The target was a DUF3465 domain-containing protein.

Target sequence: MSKLAIPILMWAFALTGCHQPTAAEKAAGAFTVDNLQPGDGADLTGCITRVGRAGVTGARIFIEDSLQGGANGYIRLNGQLTRVTMVTGGADAVHSIRSFVDTTKALSVVESYNIGEAAAGTTVRPVTGELIVTWKGGTQRIPIGGARNCIDAP

Starting minibinder sequence: DDDDDYEYTITLDKNGIATAYDKNGKEVIKADLSKFIKDPGSITALLVAIQTYVIERDRRRSQ

Co-folded model of the target and the binder:
Amino acid sequence: MSKLAIPILMWAFALTGCHQPTAAEKAAGAFTVDNLQPGDGADLTGCITRVGRAGVTGARIFIEDSLQGGANGYIRLNGQLTRVTMVTGGADAVHSIRSFVDTTKALSVVESYNIGEAAAGTTVRPVTGELIVTWKGGTQRIPIGGARNCIDAP
Amino acid sequence: DDDDDYEYTITLDKNGIATAYDKNGKEVIKADLSKFIKDPGSITALLVAIQTYVIERDRRRSQ
């Protein structure tokens, strides 16, 4: 009688976890930056950069096509997929700093990262840096890591 | 706040070109915003994006 009641209560407490603010939400404001879903950014071509929270494998929070003078990207905010377009910035061989907007949401995303060396025989270069998201009166600065891959066109 | 050295003045001309100046009046960036300006609400996000970009660029230069 007593043993089954205790496990059920602990299980019920764990079910409230989906409403708890993440560490990023507690540190940075009243909105969430969520994981991208499969297929997000599938329309992007060229030099693709995919980044997630530093230390997290497999999950991404921002994807962009890394084009000079015209990059586009995707971010999920409060569960909603949002397309952003580069306003200014660029990359050199070892650094990138780009600013993106969605003016209809008054949203700003600044992406800043270092570009590491590709492993031999690959075109995939590791990146590390920060994503700075300003929305709804708040700013989140998120440490990021990921990969950049430029697909050459003939 | 404690980063007064990052005070910038941002101007936007009739052609949609934004120019940011430092506290000494020196131009630090020029950006063509003409394709992004659809309504008055869009200007705020654009200016935040430029300001954040300039601050982050200067922060990285000081590291």

All structures and effects described here were predicted computationally, and none was tested by experiment.

The first mutant carried E56D. In the starting design, which served as the baseline, E56 of the binder helix hydrogen-bonded to target S112, lay against I132 and formed a salt bridge with R141, close to the like-charged E130. With this substitution, binding was expected to decrease relative to the baseline. The mutant could not be placed reliably on the target. Aspartate keeps the charge but is one methylene shorter, so it may have fallen short of these partners.

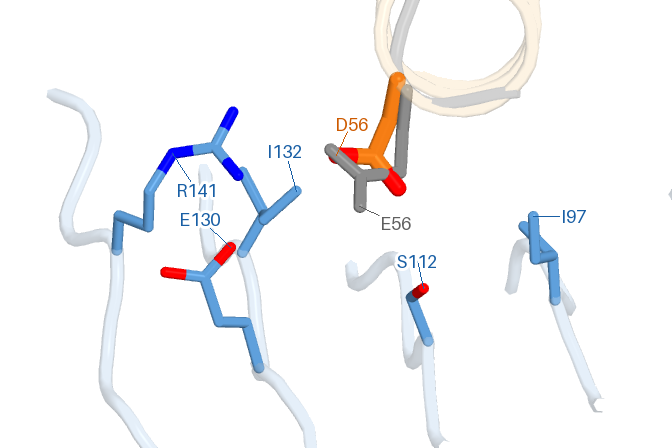
E56D overlaid on the baseline pose near target S112, I132 and R141, with the old side chain gray, the new one orange and target residues blue. Throughout, dashed lines are the polar contacts of just the one model drawn; the text counts only contacts that most of the models share.

Y53F/E56Y altered the same glutamate together with helix residue Y53, which rested on target T88, G89 and I97. Predicted binding after these substitutions was about the same, and the baseline was retained. F53 kept the tyrosine's contacts and added target S99, while Y56 lay against target I132 and hydrogen-bonded to R141. Binder R60 exchanged its hydrogen bond to target S112 for one to H95. Neither the hydroxyl at 53 nor the negative charge at 56 appeared essential in this combination.

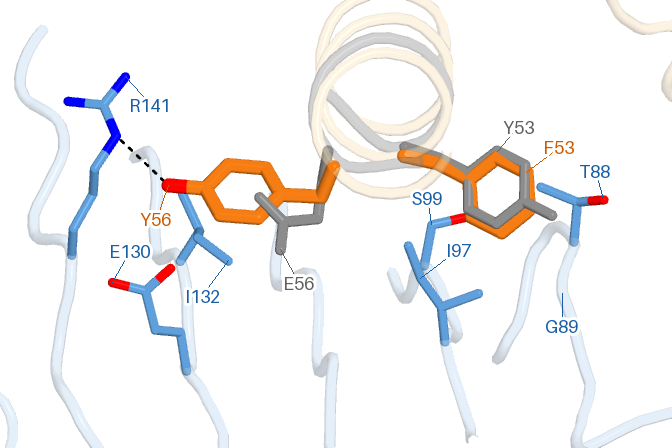
Y53F/E56Y with target T88, G89, I97, S99, I132 and R141.

A31V/E56K reversed the charge facing target R141 and enlarged A31, a residue of the binder's third strand that only grazed target T88. Modelled engagement of the target waned, and no dependable binding mode emerged. Repulsion between K56 and target R141 may have outweighed any attraction to E130, although the valine's contribution was not isolated.

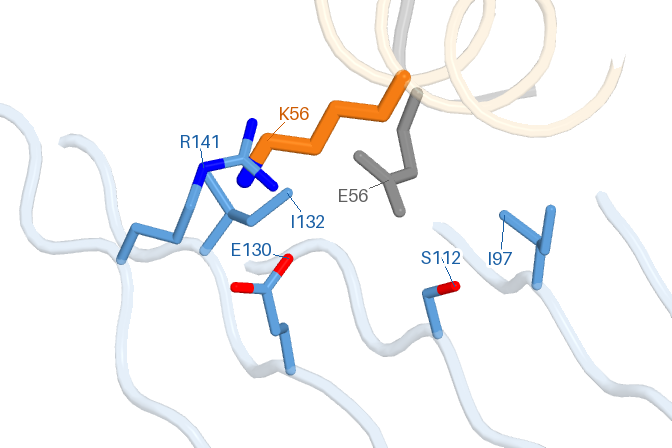
E56K overlaid on the baseline pose near target S112, E130, I132 and R141.

S42T added a methyl group to a binder loop residue that sat against target T103. With S42T, computed binding came out weaker than for the baseline. The arrangement of the complex became uncertain. A β-branched side chain may have crowded this close contact or altered the loop leading into the helix.

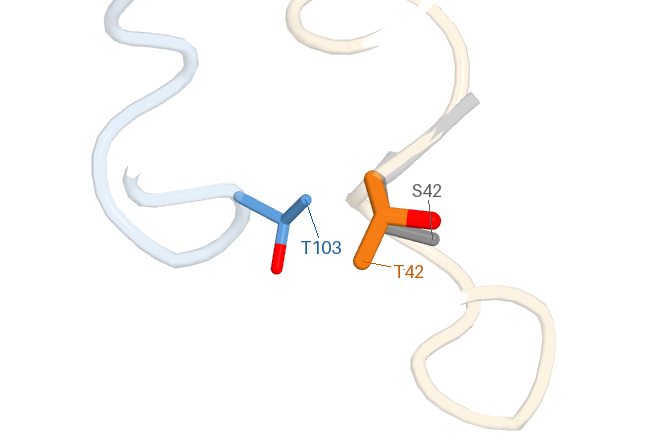
S42T overlaid on the baseline pose beside target T103.

L46Q replaced a helix leucine that contacted target V87, V101 and T103. Carrying L46Q, the binder was predicted to form a weaker interaction than the baseline did. No well-defined complex was obtained. The two target valines offered a nonpolar surface, where a glutamine amide would probably lose water without finding enough hydrogen-bond partners in return.

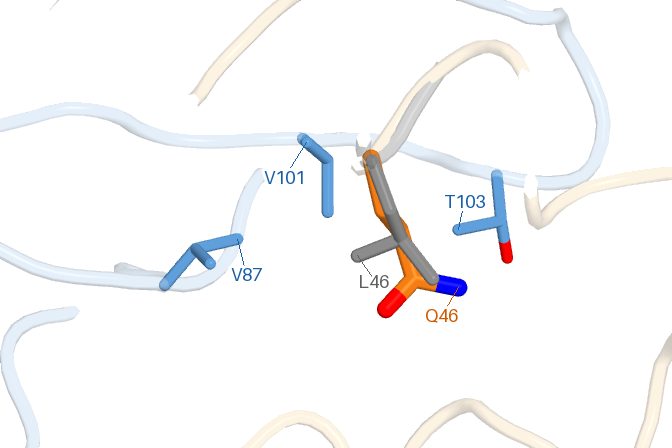
L46Q overlaid on the baseline pose near target V87, V101 and T103.

A45W/R60L changed both ends of the binder helix. A45 touched target A106, while R60 lay on target I97 and hydrogen-bonded to S112 and N114. Binding of this mutant was expected to stay about level with the baseline, which was kept. W45 spread over target V101, T103, A106, L107 and S108 and hydrogen-bonded to the A106 backbone, and L60 met target H95. Binder A31 and Y53 also gained contacts, but L46 lost target V87, and V48 lost target S108 and T134. These gains and losses may have cancelled.

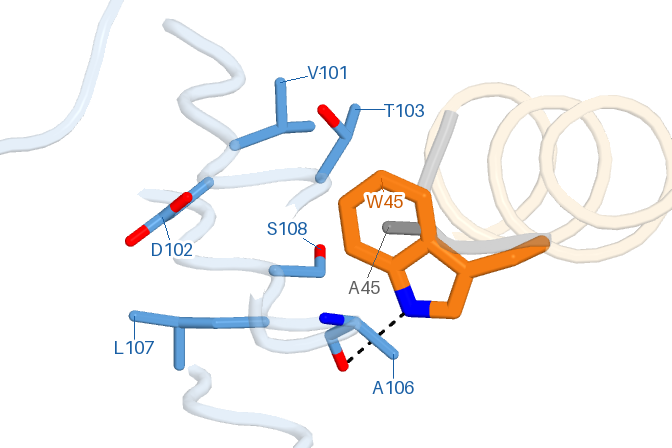
A45W with target V101, T103, A106, L107 and S108.

F36S removed an aromatic ring from a binder loop, where it had covered target T85, V87 and V101. Modelled binding after F36S was essentially the same, and the substitution was not carried forward. S36 only brushed target V87 and T103, while binder R60 picked up a contact with target H95. Despite its hydrophobic contacts, the ring seemed to contribute little on balance.

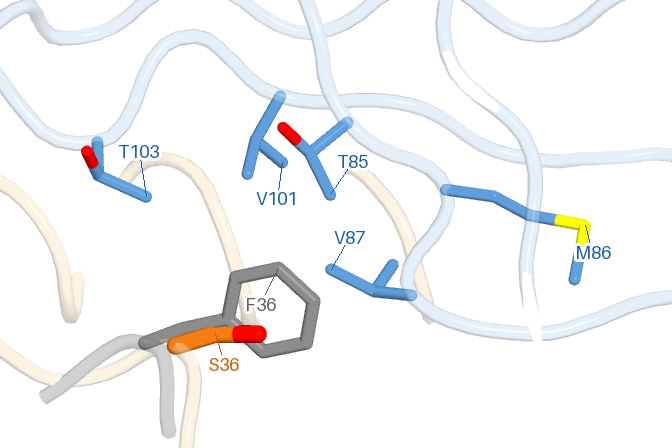
F36S with target T85, M86, V87, V101 and T103.

F36Y/I50Y added a hydroxyl to that ring and replaced helix residue I50, which made marginal contact with target V87. Predicted engagement of the target declined. The binder had no clearly defined position on the target. Since position 36 had tolerated the loss of its ring, added bulk was a plausible cause, but either tyrosine could have been responsible.

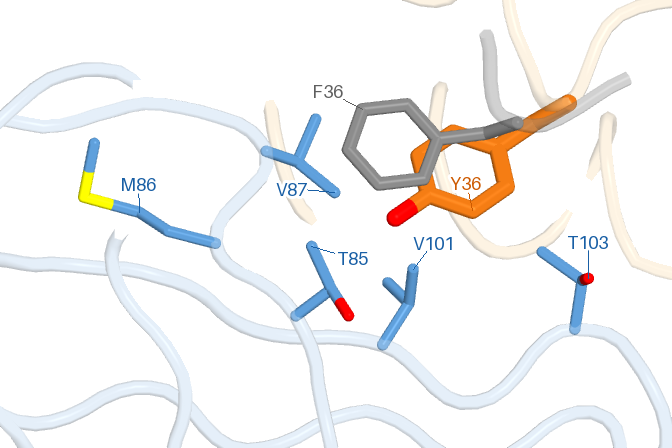
F36Y with target T85, M86, V87, V101 and T103.

A49K replaced a helix alanine that lightly touched target S99, F100, V101, S108 and V110. With A49K, modelled binding came out weaker than for the baseline, and the mutant could not be positioned with confidence. Light contacts on several sides suggested that the helix ran close to the target strands here, leaving little room for a long, charged side chain.

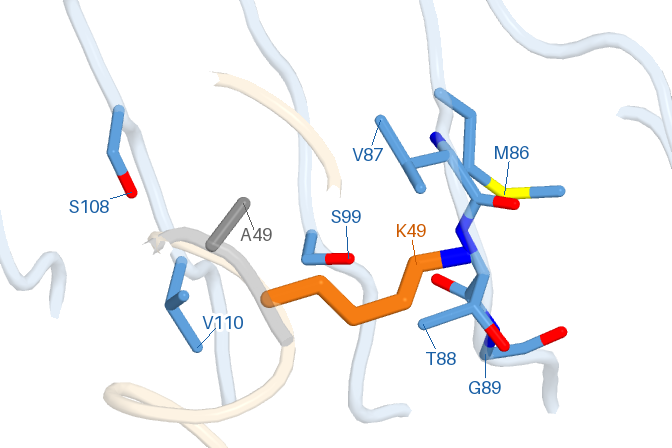
A49K overlaid on the baseline pose near target V87, T88, S99, S108 and V110.

I29Y altered the binder's third strand, where I29 leaned on target T88. Carrying I29Y, the binder formed a predicted interaction far stronger than that of the starting design, and this mutant became the baseline. Y29 hydrogen-bonded to target T88, and the backbone of binder A49 gained a hydrogen bond to target S99, although binder F36 lost target T85. Tyrosine probably suited the site by offering the threonine hydroxyl a polar partner, which isoleucine cannot do, and may also have helped seat the helix.

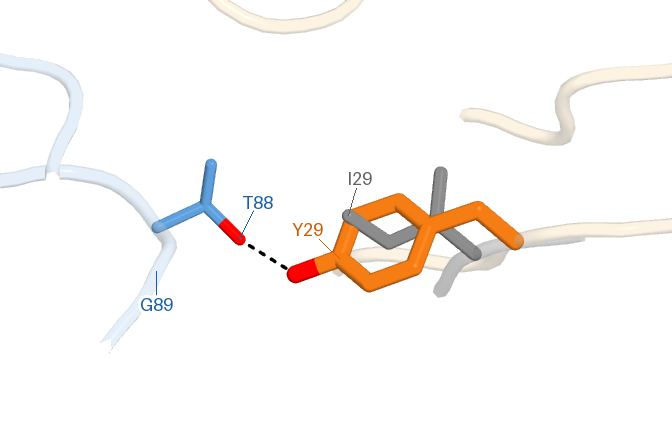
I29Y with target T88 and G89.

I50Q/R59W changed two helix residues in the I29Y background. There, I50 rested against target T88, and R59 lay near the like-charged target R141. With both substitutions, binding was expected to decrease sharply relative to the baseline. No reliable complex was obtained. Any relief of charge repulsion was apparently outweighed, perhaps by the loss of nonpolar packing at 50 or by the bulk of tryptophan at 59.

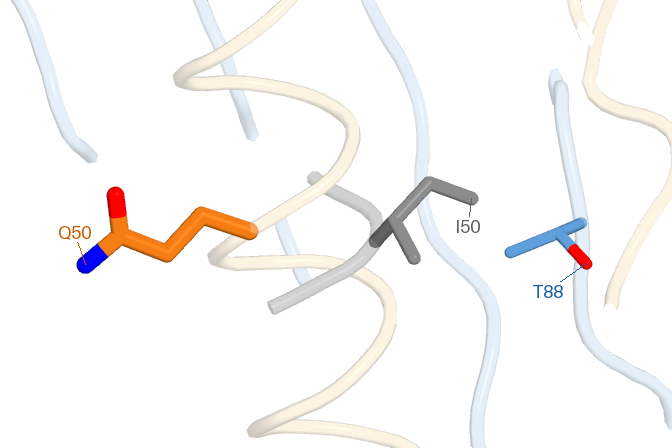
I50Q overlaid on the baseline pose beside target T88.

R60L was next examined without A45W. In the baseline, R60 lay against target I97 and Y113 and hydrogen-bonded to S112 and N114. Computed binding after R60L was about the same, so the baseline kept its arginine. L60 retained only the contact with target I97. The hydrogen bonds probably added little, as is common at an interface edge where water competes for polar groups.

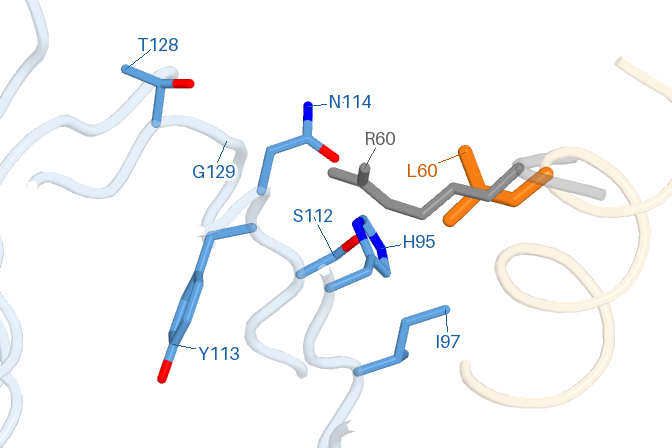
R60L with target H95, I97, S112, Y113 and N114.

D5S/P40D changed two binder loop residues, neither of which contacted the target consistently. Modelled engagement of the target intensified, and both substitutions joined I29Y in the baseline. S5 still made no stable contact and D40 only grazed target T104, but the binder shifted. Its S42 gained a backbone-to-backbone hydrogen bond with target T103 and a contact with A106, and its F36 reached target M86. Binder L46 lost target V87, and R60 lost target Y113. Removing the proline may have freed the loop to pair with the target backbone, although an effect of D5S could not be excluded.

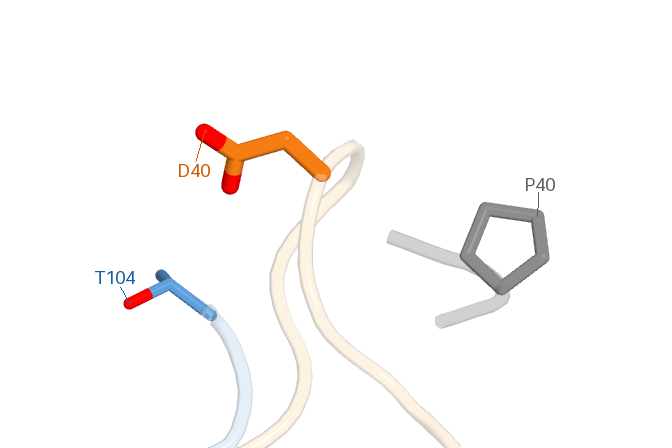
P40D beside target T104, with the previous binder overlaid on the new pose.

I10V/V48K shortened I10 of the binder's first strand, which skimmed target L4 and I6, and replaced helix residue V48, which sat on target S108 and T134. With this pair, predicted binding came out far weaker than for the baseline. The binding mode was left undetermined. A lysine probably fitted poorly where a compact, nonpolar side chain had met the target, but I10V might also have loosened the binder's own fold.

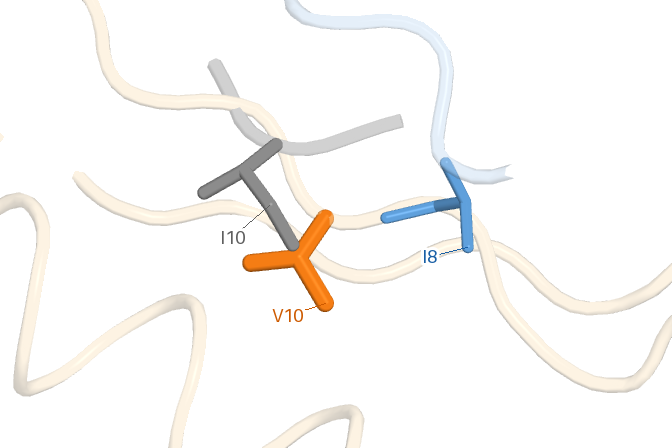
I10V overlaid on the baseline pose near target I8.

K38L replaced a binder loop lysine in glancing contact with target T103. Carrying K38L, the binder formed a modelled interaction weaker than that of the baseline. L38 made no persistent contact, and the binder moved. Its S42 lost both the backbone hydrogen bond to target T103 and the contact with A106, while its F36 traded target M86 for V101. Binder K35 hydrogen-bonded to the target M86 backbone and L46 regained target V87, apparently without compensating. Position 38 may therefore have acted indirectly, through the loop's conformation.

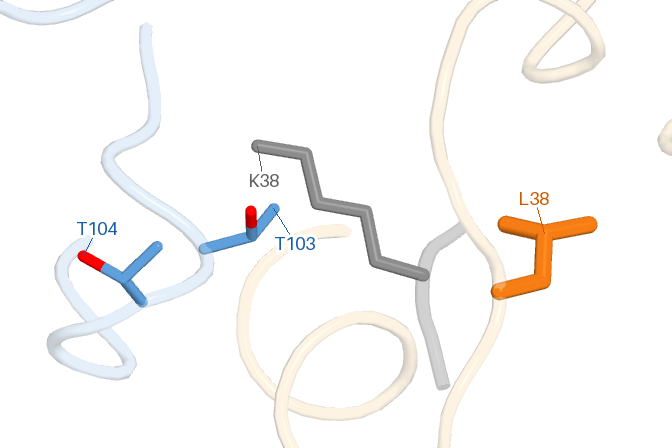
K38L with target T103 and T104.

L12Y enlarged a residue of the binder's first strand that lightly touched target S2, K3 and L4. With this substitution, binding was expected to decrease relative to the baseline. Y12 had no lasting contact with the target, while binder L46 regained target V87. These small changes in contacts did not explain the result.

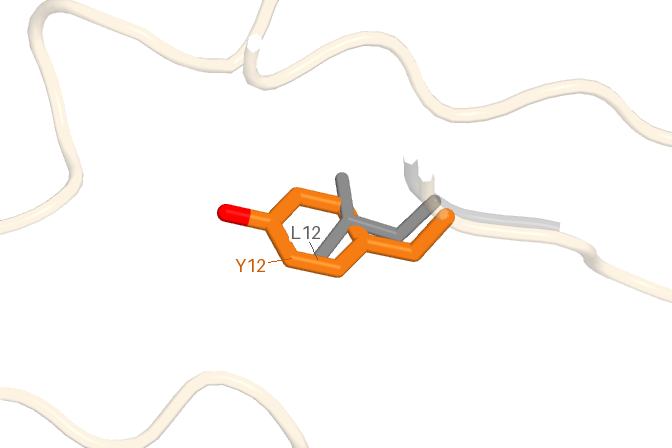
L12Y, with no target residue near enough to be drawn.

The best design overall was D5S/I29Y/P40D. Its interface was modelled with confidence, and its predicted binding was far stronger than that of the starting design.

Final minibinder sequence: DDDDSYEYTITLDKNGIATAYDKNGKEVYKADLSKFIKDDGSITALLVAIQTYVIERDRRRSQ

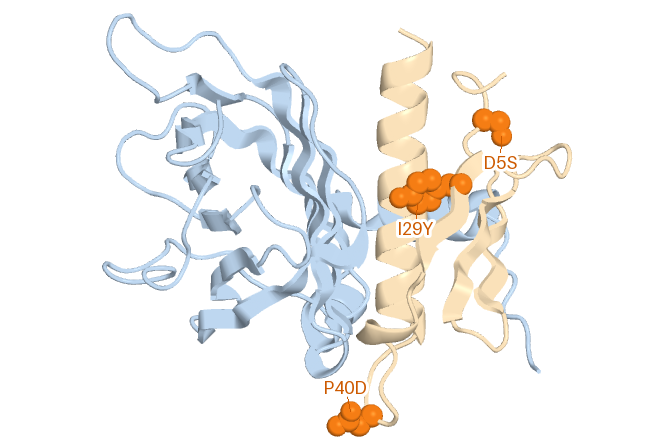
The final complex, with the target pale blue, the binder pale orange and the D5S/I29Y/P40D side chains as orange spheres.

Overall, the predictions favored a binder helix laid closely across the target strands, with small or nonpolar side chains at its center. Binder L46 met target V101 and T103, V48 met S108 and T134, A49 met S99, I50 met T88, and T52 met V110 and I132. Polar, charged or bulky replacements at 46, 48, 49 and 50 were disfavored, although only those at 46 and 49 were examined alone. Farther along, the models accepted an aromatic ring at 53 over target T88, G89 and I97, and glutamate or tyrosine at 56 reaching target I132 and R141. Mutants with aspartate or lysine at 56 fared worse.

Outside the helix, the largest predicted gain came from a tyrosine at 29 that hydrogen-bonded to target T88. The predictions also favored a loop that paired the S42 backbone with target T103, as seen with D5S/P40D. Binder positions 36 and 60 tolerated very different side chains, whereas threonine at 42, leucine at 38 and tyrosine at 12 each weakened predicted binding and were best avoided.